Interviewer: The target is a CarboxypepD_reg-like domain-containing protein from Flavobacteriaceae, possibly just one domain of it: MKFIIFLVVFTFLKVEFFQAQNDTIKGKIFSSISKRKPKEDVYVFVKGTSNGTIVNDLGEFILVSKTKKESYLLEIFAGNYPNTIYKYKTSWSKRKSHKSIVVKGKCEINRDKARKDWKSGVPKLYLNGGIVPIANTKEDYSFEKKYNVEYVELGCEGRIYECVSQYNYYIIKILDIKYGREWRKTKRKEIVGMEAYKDSIKACLN

The starting design is a 68-residue minibinder: MKKYNLKEFTEEGIDEFVKAIIDAVGSLSKINDDDKIEKALDKMDKIPEEAFKKGDFPIFIRELKKLL

Backbone model:
């Protein structure tokens, strides 16, 4: 009995040792635009394989590979951001901290465009619409006329959320300055970036 | 003297502080001078992140209210 248990324990330990030869990849994803996790889902893969994971709400991921390599090429998919290729060095896998990885985006729609549109008298509010465009009711036209803005649906056009949020936040601040809270009573709920004040405060909390 | 400590913020406290920011911005309501509005926006963008980090939101509100 004791010899059989001892032999089984040794065999079990040997098997677990082979399984423990995996590499562990730890990272944290940030947007170059917001300096935080992208709003949309982020996926990380070992490039050219099906080995991947989703990034959590804190921007963190843990990915295990059954291979042993000095480095891995990671491919990171973050909504409408260009795909990021990142070389991960396995010497970092012995740390408990997550390696910071930036996904880079470039904004065509941004704060400066919002400023220009406002100065030209054609400011917009971008809507995070579904598949079906819906911003054409009498209520929409009444709101647009009263507050001198144009609703624009994003639709299926791949726009980086953080870029659109920067645009809208500029206009939202103008509306708050010009009209106080009144415009918020009849606005669409689909306006991108309405929680920007709260998000800024939460980002400062420890 | 109301001081906001970052570590004391509950979800209710965050919501009340957001309301205070919007109300402070709304105290500028009916400004129809686009140049004054633009200057106010520029000041809002330049209020130091360090004030937010230190939980010194009364400084943020005070600086915002100085906008004409």
């Amino acid at each position: 009995m004791k010899f059989i248990i001892f032999l089984v324990v040794f065999t079990f330990l040997k098997v677990e040792f082979f399984q423990a030869q995996n590499d562990t990849i730890k990272g944290k994803i940030f947007s170059s635009i917001s300096k935080r996790k992208p709003k949309e889902d982020v996926y990380v893969f070992v490039k050219g394989t099906s080995n991947g994971t989703i990034v959590n709400d804190l921007g963190e991921f843990i990915l295990v590979s059954k291979t042993k390599k000095e480095s891995y090429l990671l491919e990171i998919f973050a909504g409408n951001y260009p795909n990021t290729i990142y070389k991960y060095k396995t010497s970092w896998s012995k740390r408990k901290s997550h390696k910071s990885i930036v996904v880079k985006g470039k904004c065509e729609i941004n704060r400066d465009k919002a400023r220009k549109d406002w100065k030209s008298g054609v400011p917009k509010l971008y809507l995070n619409g579904g598949i079906v465009p819906i911003a054409n009711t009498k209520e929409d036209y009444s709101f647009e006329k009263k507050y001198n803005v144009e609703y624009v649906e994003l639709g299926c056009e791949g726009r980086i959320y953080e870029c659109v949020s920067q645009y809208n936040y500029y206009i939202i601040k103008i509306l708050d300055i010009k009209y106080g809270r009144e415009w918020r009573k009849t606005k669409r709920k689909e306006i991108v970036g309405m929680e920007a004040y709260k998000d800024s405060i939460k980002a400062c909390l420890n | 003297m109301k001081k906001y400590n970052l570590k004391e913020f509950t979800e209710e406290g965050i919501d009340e502080f957001v309301k205070a920011i919007i109300d402070a911005v709304g105290s500028l309501s009916k400004i129809n001078d686009d140049d004054k509005i633009e200057k106010a926006l520029d000041k809002m963008d330049k209020i130091p992140e360090e004030a937010f980090k230190k939980g010194d939101f009364p400084i943020f509100i005070r600086e915002l209210k100085k906008l004409l």

Where do they meet?

Designer: On a mostly helical surface of the target, where basic residues such as R115, R181 and K198 mix with aromatic and aliphatic ones such as W118, Y197 and I201. Here, residues numbered above 100 are the target's, and the rest are the binder's. All structures and binding effects, however plausible, are computed rather than measured.

Interviewer: Is I37F with E38D better, worse or the same as the starting design?

Designer: Far worse, by prediction. In the binder's second helix, I37 rests against the target's W118, I177 and K178, while E38 forms salt bridges with R115 and K119. The variant has no reliable placement. A ring may crowd the first position, or the shorter acid may fall short at the second.

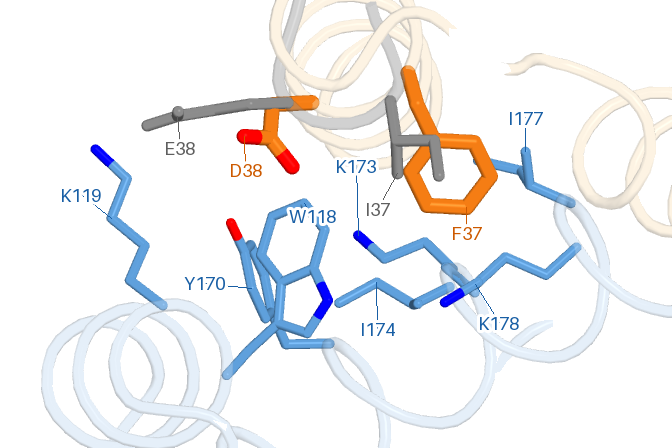
I37F and E38D overlaid on the earlier pose near W118, K119 and I177, with old side chains gray, new ones orange and target residues blue. Only one of the repeated predictions is pictured each time, with dashes for its possible hydrogen bonds; the text counts only contacts that most of the models share.

Interviewer: Does binding get worse or better with V25A?

Designer: Worse, the prediction says. V25, in the first helix, touches the target's D176 and I177. With alanine the binding position becomes uncertain, which suggests that valine's two extra methyl groups help seat the helix.

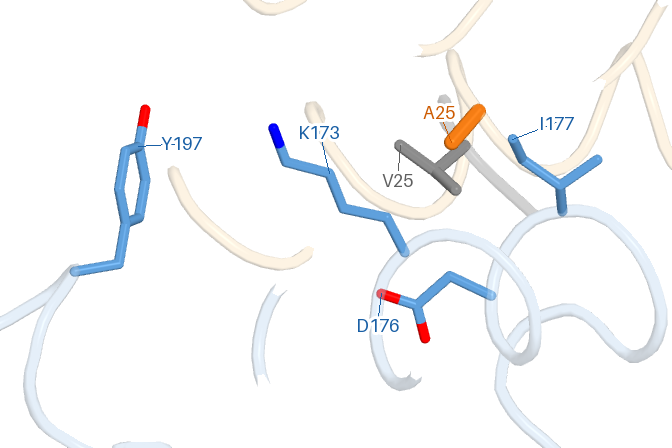
V25A beside the target's D176 and I177.

Interviewer: Would ordering F17I with I22T give me a better binder?

Designer: No, a worse one is predicted. In the first helix, position 17 still meets the target's I201. Position 22 keeps Y197 but trades packing against R181 for a hydrogen bond to it. K19 loses its backbone bond to R181, while K30 and I31 gain contact with I177. Both edits shrink a nonpolar side chain, so either could be responsible.

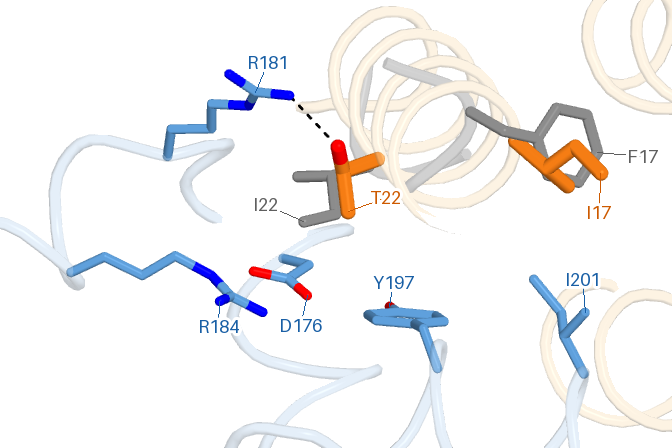
F17I and I22T with the target's R181, Y197 and I201.

Interviewer: With I21M and E38D, would the binder hold on more firmly?

Designer: No, less firmly, as modelled, and without a dependable pose. I21, in the first helix, normally lies against the target's Y197, and flexible methionine may fit less snugly. E38D may again weaken the salt bridges to R115 and K119, but it is not tested alone.

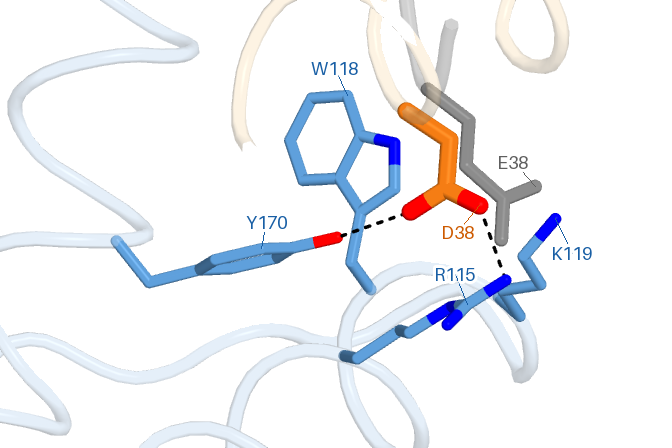
E38D near the target's R115, W118 and K119.

Interviewer: How does L6I with D23N compare with the running best?

Designer: About the same, by prediction, so the starting design stays. Loop position 6 loses the target's L205, and the first helix's salt bridge from position 23 to R181 becomes a hydrogen bond. K19's backbone bond to R181 also goes, while I31 gains I177. The losses may be minor or offset.

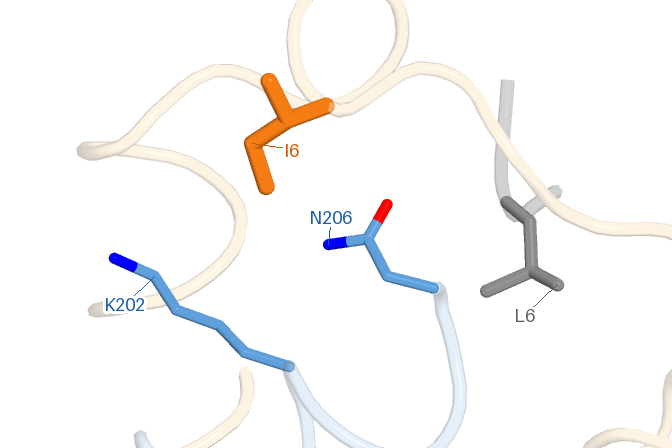
L6I near the target's K202 and N206, with the old binder overlaid on the new pose.

Interviewer: Which way does binding go with K7E and L41K?

Designer: It is predicted to get far worse, with no trustworthy pose. K7, in a loop, has no lasting target contact, whereas L41, in the second helix, nestles among Y170, K173, I174 and I177. Burying a positive charge there, next to a target lysine, is the likelier problem, though the edits come together.

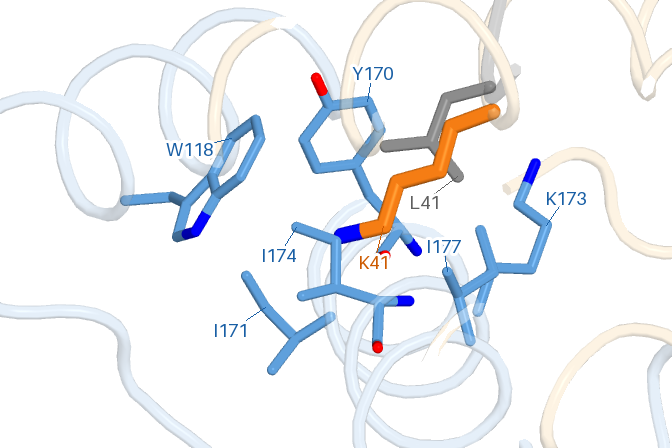
L41K overlaid on the earlier pose among the target's Y170, K173, I174 and I177.

Interviewer: Would F57L give me a better binder?

Designer: No, a roughly equivalent one is expected, and the edit is not kept. Position 57 is in the third helix, and neither side chain consistently touches the target.

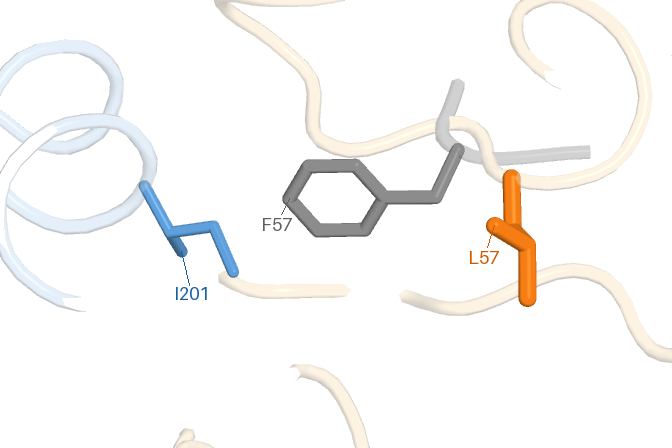
F57L with the target's I201.

Interviewer: Would S29G give a firmer hold?

Designer: Yes, a firmer one is predicted, and it becomes the running best. Serine and glycine at this loop position make the same backbone-to-backbone hydrogen bond with the target's I177, so contacts don't explain the gain. Glycine allows backbone angles that other residues find costly, which may ease the loop.

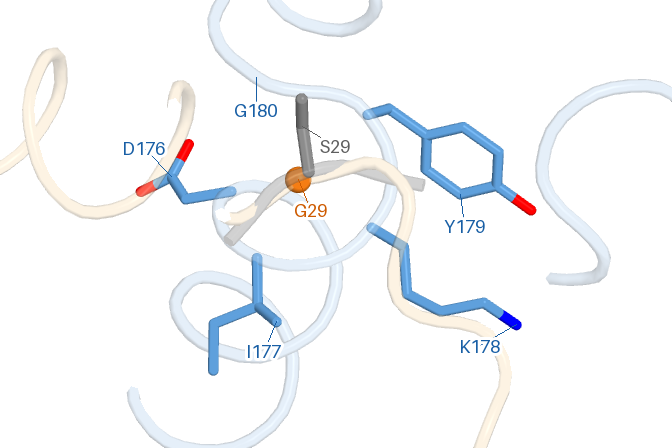
S29G beside the target's stretch from D176 to G180.

Interviewer: Is L41F better, worse or the same as the running best?

Designer: Far worse, in the prediction. Phenylalanine keeps the target's Y170 and K173 and reaches R111, but loses I174 and I177. E38 picks up packing against R115. Being nonpolar is apparently not enough at position 41, where leucine's shape seems to suit the two isoleucines.

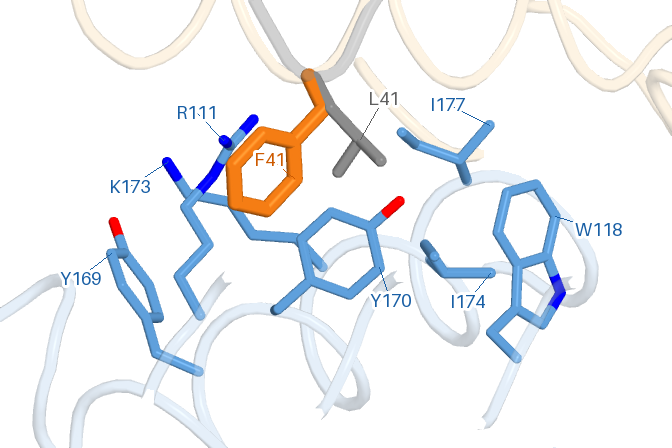
L41F with the target's R111, Y170, K173, I174 and I177.

Interviewer: Does binding improve or decline with N32V and I37F?

Designer: It is predicted to decline sharply, leaving the placement uncertain. Loop residue N32 only grazes the target's K178, while I37 sits against W118, I177 and K178. Both variants containing I37F fare very badly, which casts suspicion on the ring without isolating it.

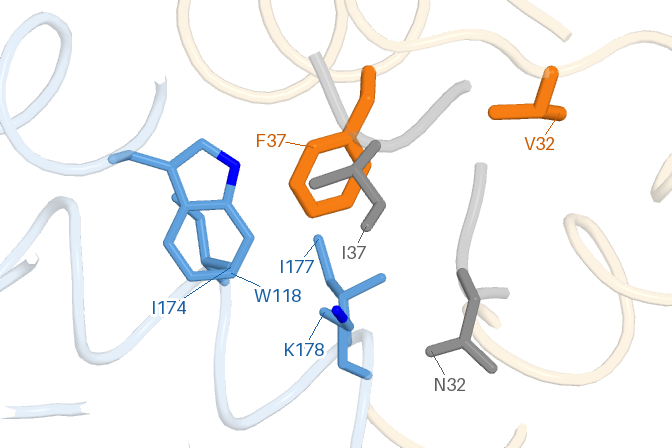
N32V and I37F near the target's W118, I177 and K178.

Interviewer: Would ordering K19E get me a better binder?

Designer: Yes, a better one is predicted, and the edit joins S29G in the running best. K19, in the first helix, is by now only brushing the target's R181. Glutamate makes both a salt bridge and a backbone hydrogen bond with it. Replacing a like charge with an opposite one plausibly explains the gain.

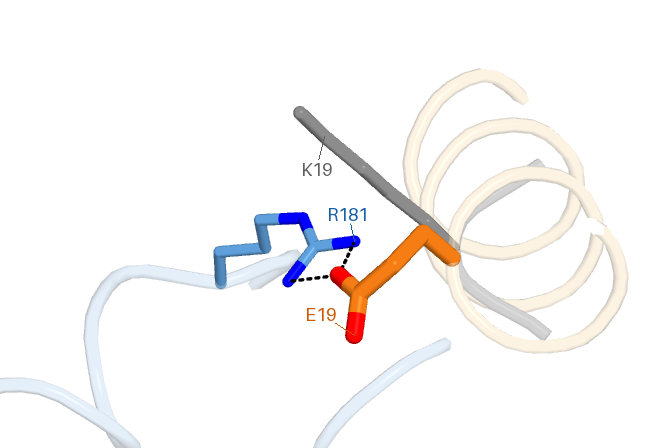
K19E beside the target's R181.

Interviewer: Would the binder grip more firmly with E11W?

Designer: No, far less firmly, as computed. E11, early in the first helix, pairs with the target's K198 and K202, and the variant has no convincing pose. Tryptophan cannot form those salt bridges, and its bulk may add to the cost.

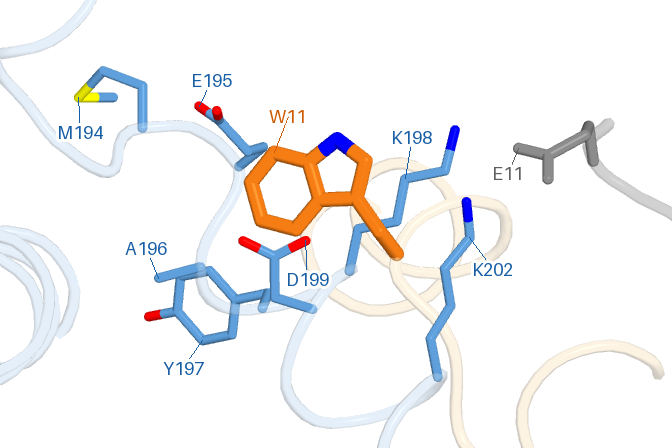
E11W overlaid on the earlier pose near the target's K198 and K202.

Interviewer: Where does V18M stand against the running best?

Designer: It is predicted to be worse. V18, in the first helix, touches the target's Y197 and K198. Methionine keeps only K198, and a new contact between K30 and K178 evidently doesn't compensate. Compact, branched valine seems to fit the tyrosine better.

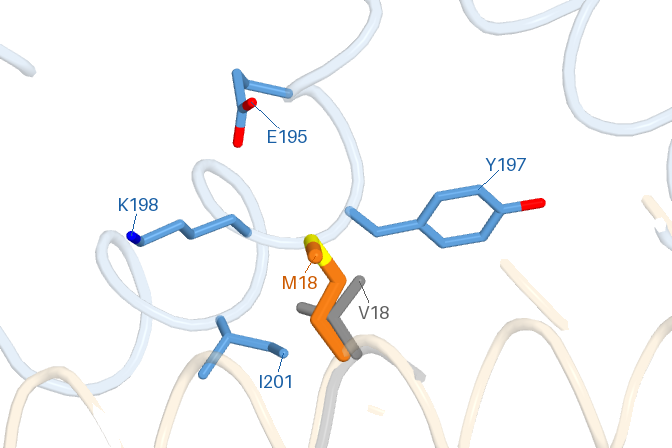
V18M with the target's Y197 and K198.

Interviewer: Does binding get worse or better with E8N and P48M?

Designer: Far better, the prediction says, and both edits enter the running best. Loop position 8 has no stable target contact either way. In the second helix, P48 has none either, but methionine reaches the target's I201. Elsewhere, K30 gains a backbone bond with I177, D34 a salt bridge with K178, and D45 a hydrogen bond with Y169 while losing its salt bridge to R111. Added packing and removal of a helix-disrupting proline make P48M the likelier cause, though neither edit is tested alone.

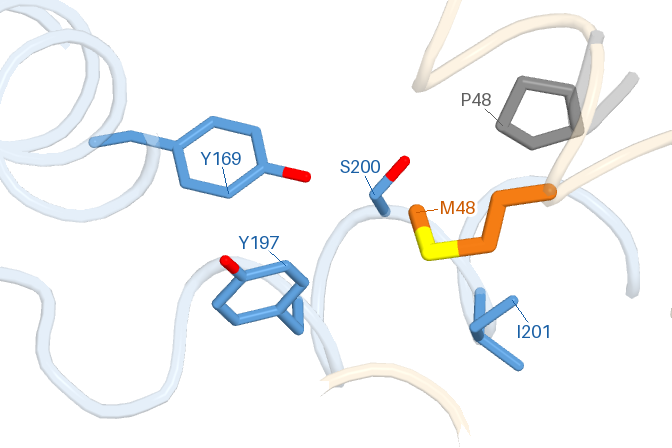
P48M near the target's Y169, Y197 and I201.

Interviewer: Would F52I give me a better binder than I have now?

Designer: No, a far worse one is expected. F52, in the second helix, spans the target's I201, C204 and L205, and isoleucine misses L205. I21 gains I201, but the bonds just acquired by K30, D34 and D45 disappear. The ring's reach may steady the whole interface.

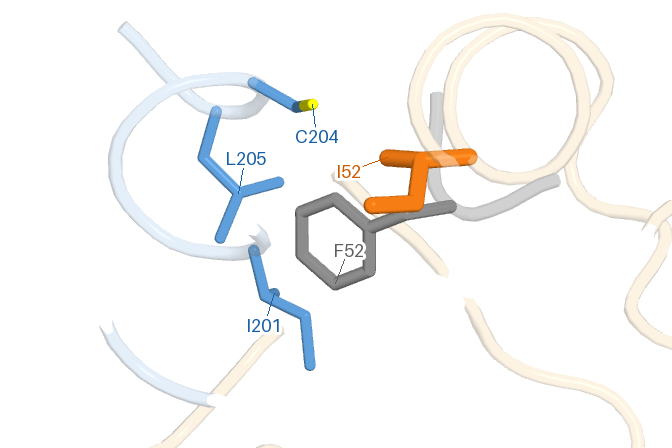
F52I against the target's I201, C204 and L205.

Interviewer: With E11G and D23E, would the hold be firmer?

Designer: No, it is predicted to be weaker. Glycine gives up the salt bridges to the target's K198 and K202, and E23 scarcely reaches R181, D23's salt-bridge partner. E19's backbone bond to R181 and K53's contact with C204 also go, although I21 gains I201 and M44 gains Y197. The lost charge pairs probably matter, but the edits' shares can't be separated.

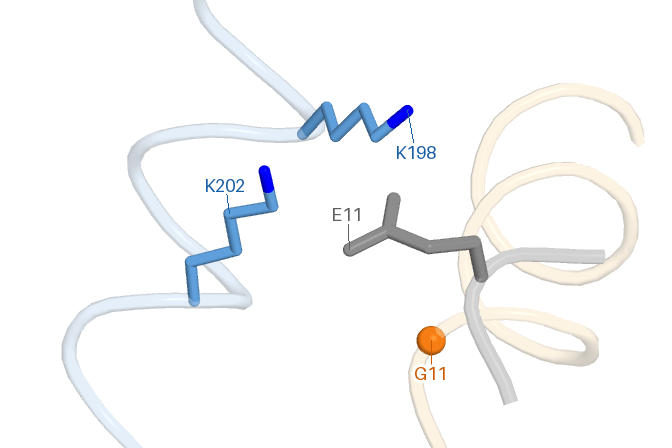
E11G near the target's K198 and K202.

Interviewer: Which design comes out best overall?

Designer: The one carrying E8N, K19E, S29G and P48M. It is predicted to bind far better than the start, and its modelled interface is confident.

Its sequence is: MKKYNLKNFTEEGIDEFVEAIIDAVGSLGKINDDDKIEKALDKMDKIMEEAFKKGDFPIFIRELKKLL

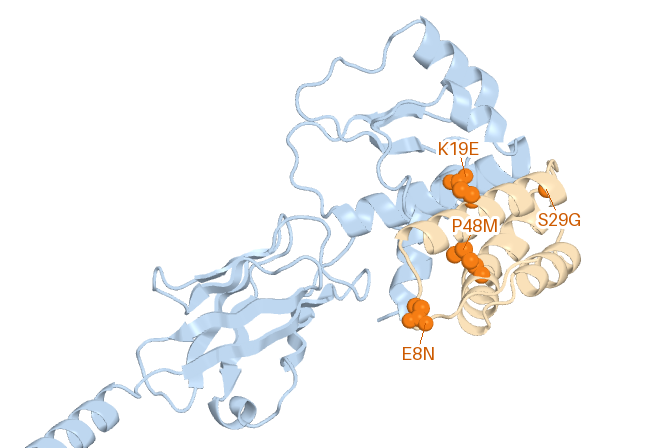
The final complex, with the target pale blue, the binder pale orange and side chains that differ from the start as orange spheres.

Interviewer: So what does this target want from a binder?

Designer: The predictions favor two helices with closely fitted nonpolar side chains, flanked by acids. They favor valine at 18 against the target's Y197, valine at 25 and leucine at 41 around the D176, I177 and I174 patch, and phenylalanine at 52 spanning I201 to L205. Isoleucine at 37 and methionine at 48 also look useful, on evidence from paired edits.

For charge, they favor glutamate at 11 facing K198 and K202, and at 19 facing R181. The best design also keeps E38 against R115 and K119, and glycine in the loop at 29. They argue against trimming positions 25 or 52, lengthening 18, removing the acid at 11, and putting a ring at 41, or probably a lysine at 41 or a ring at 37.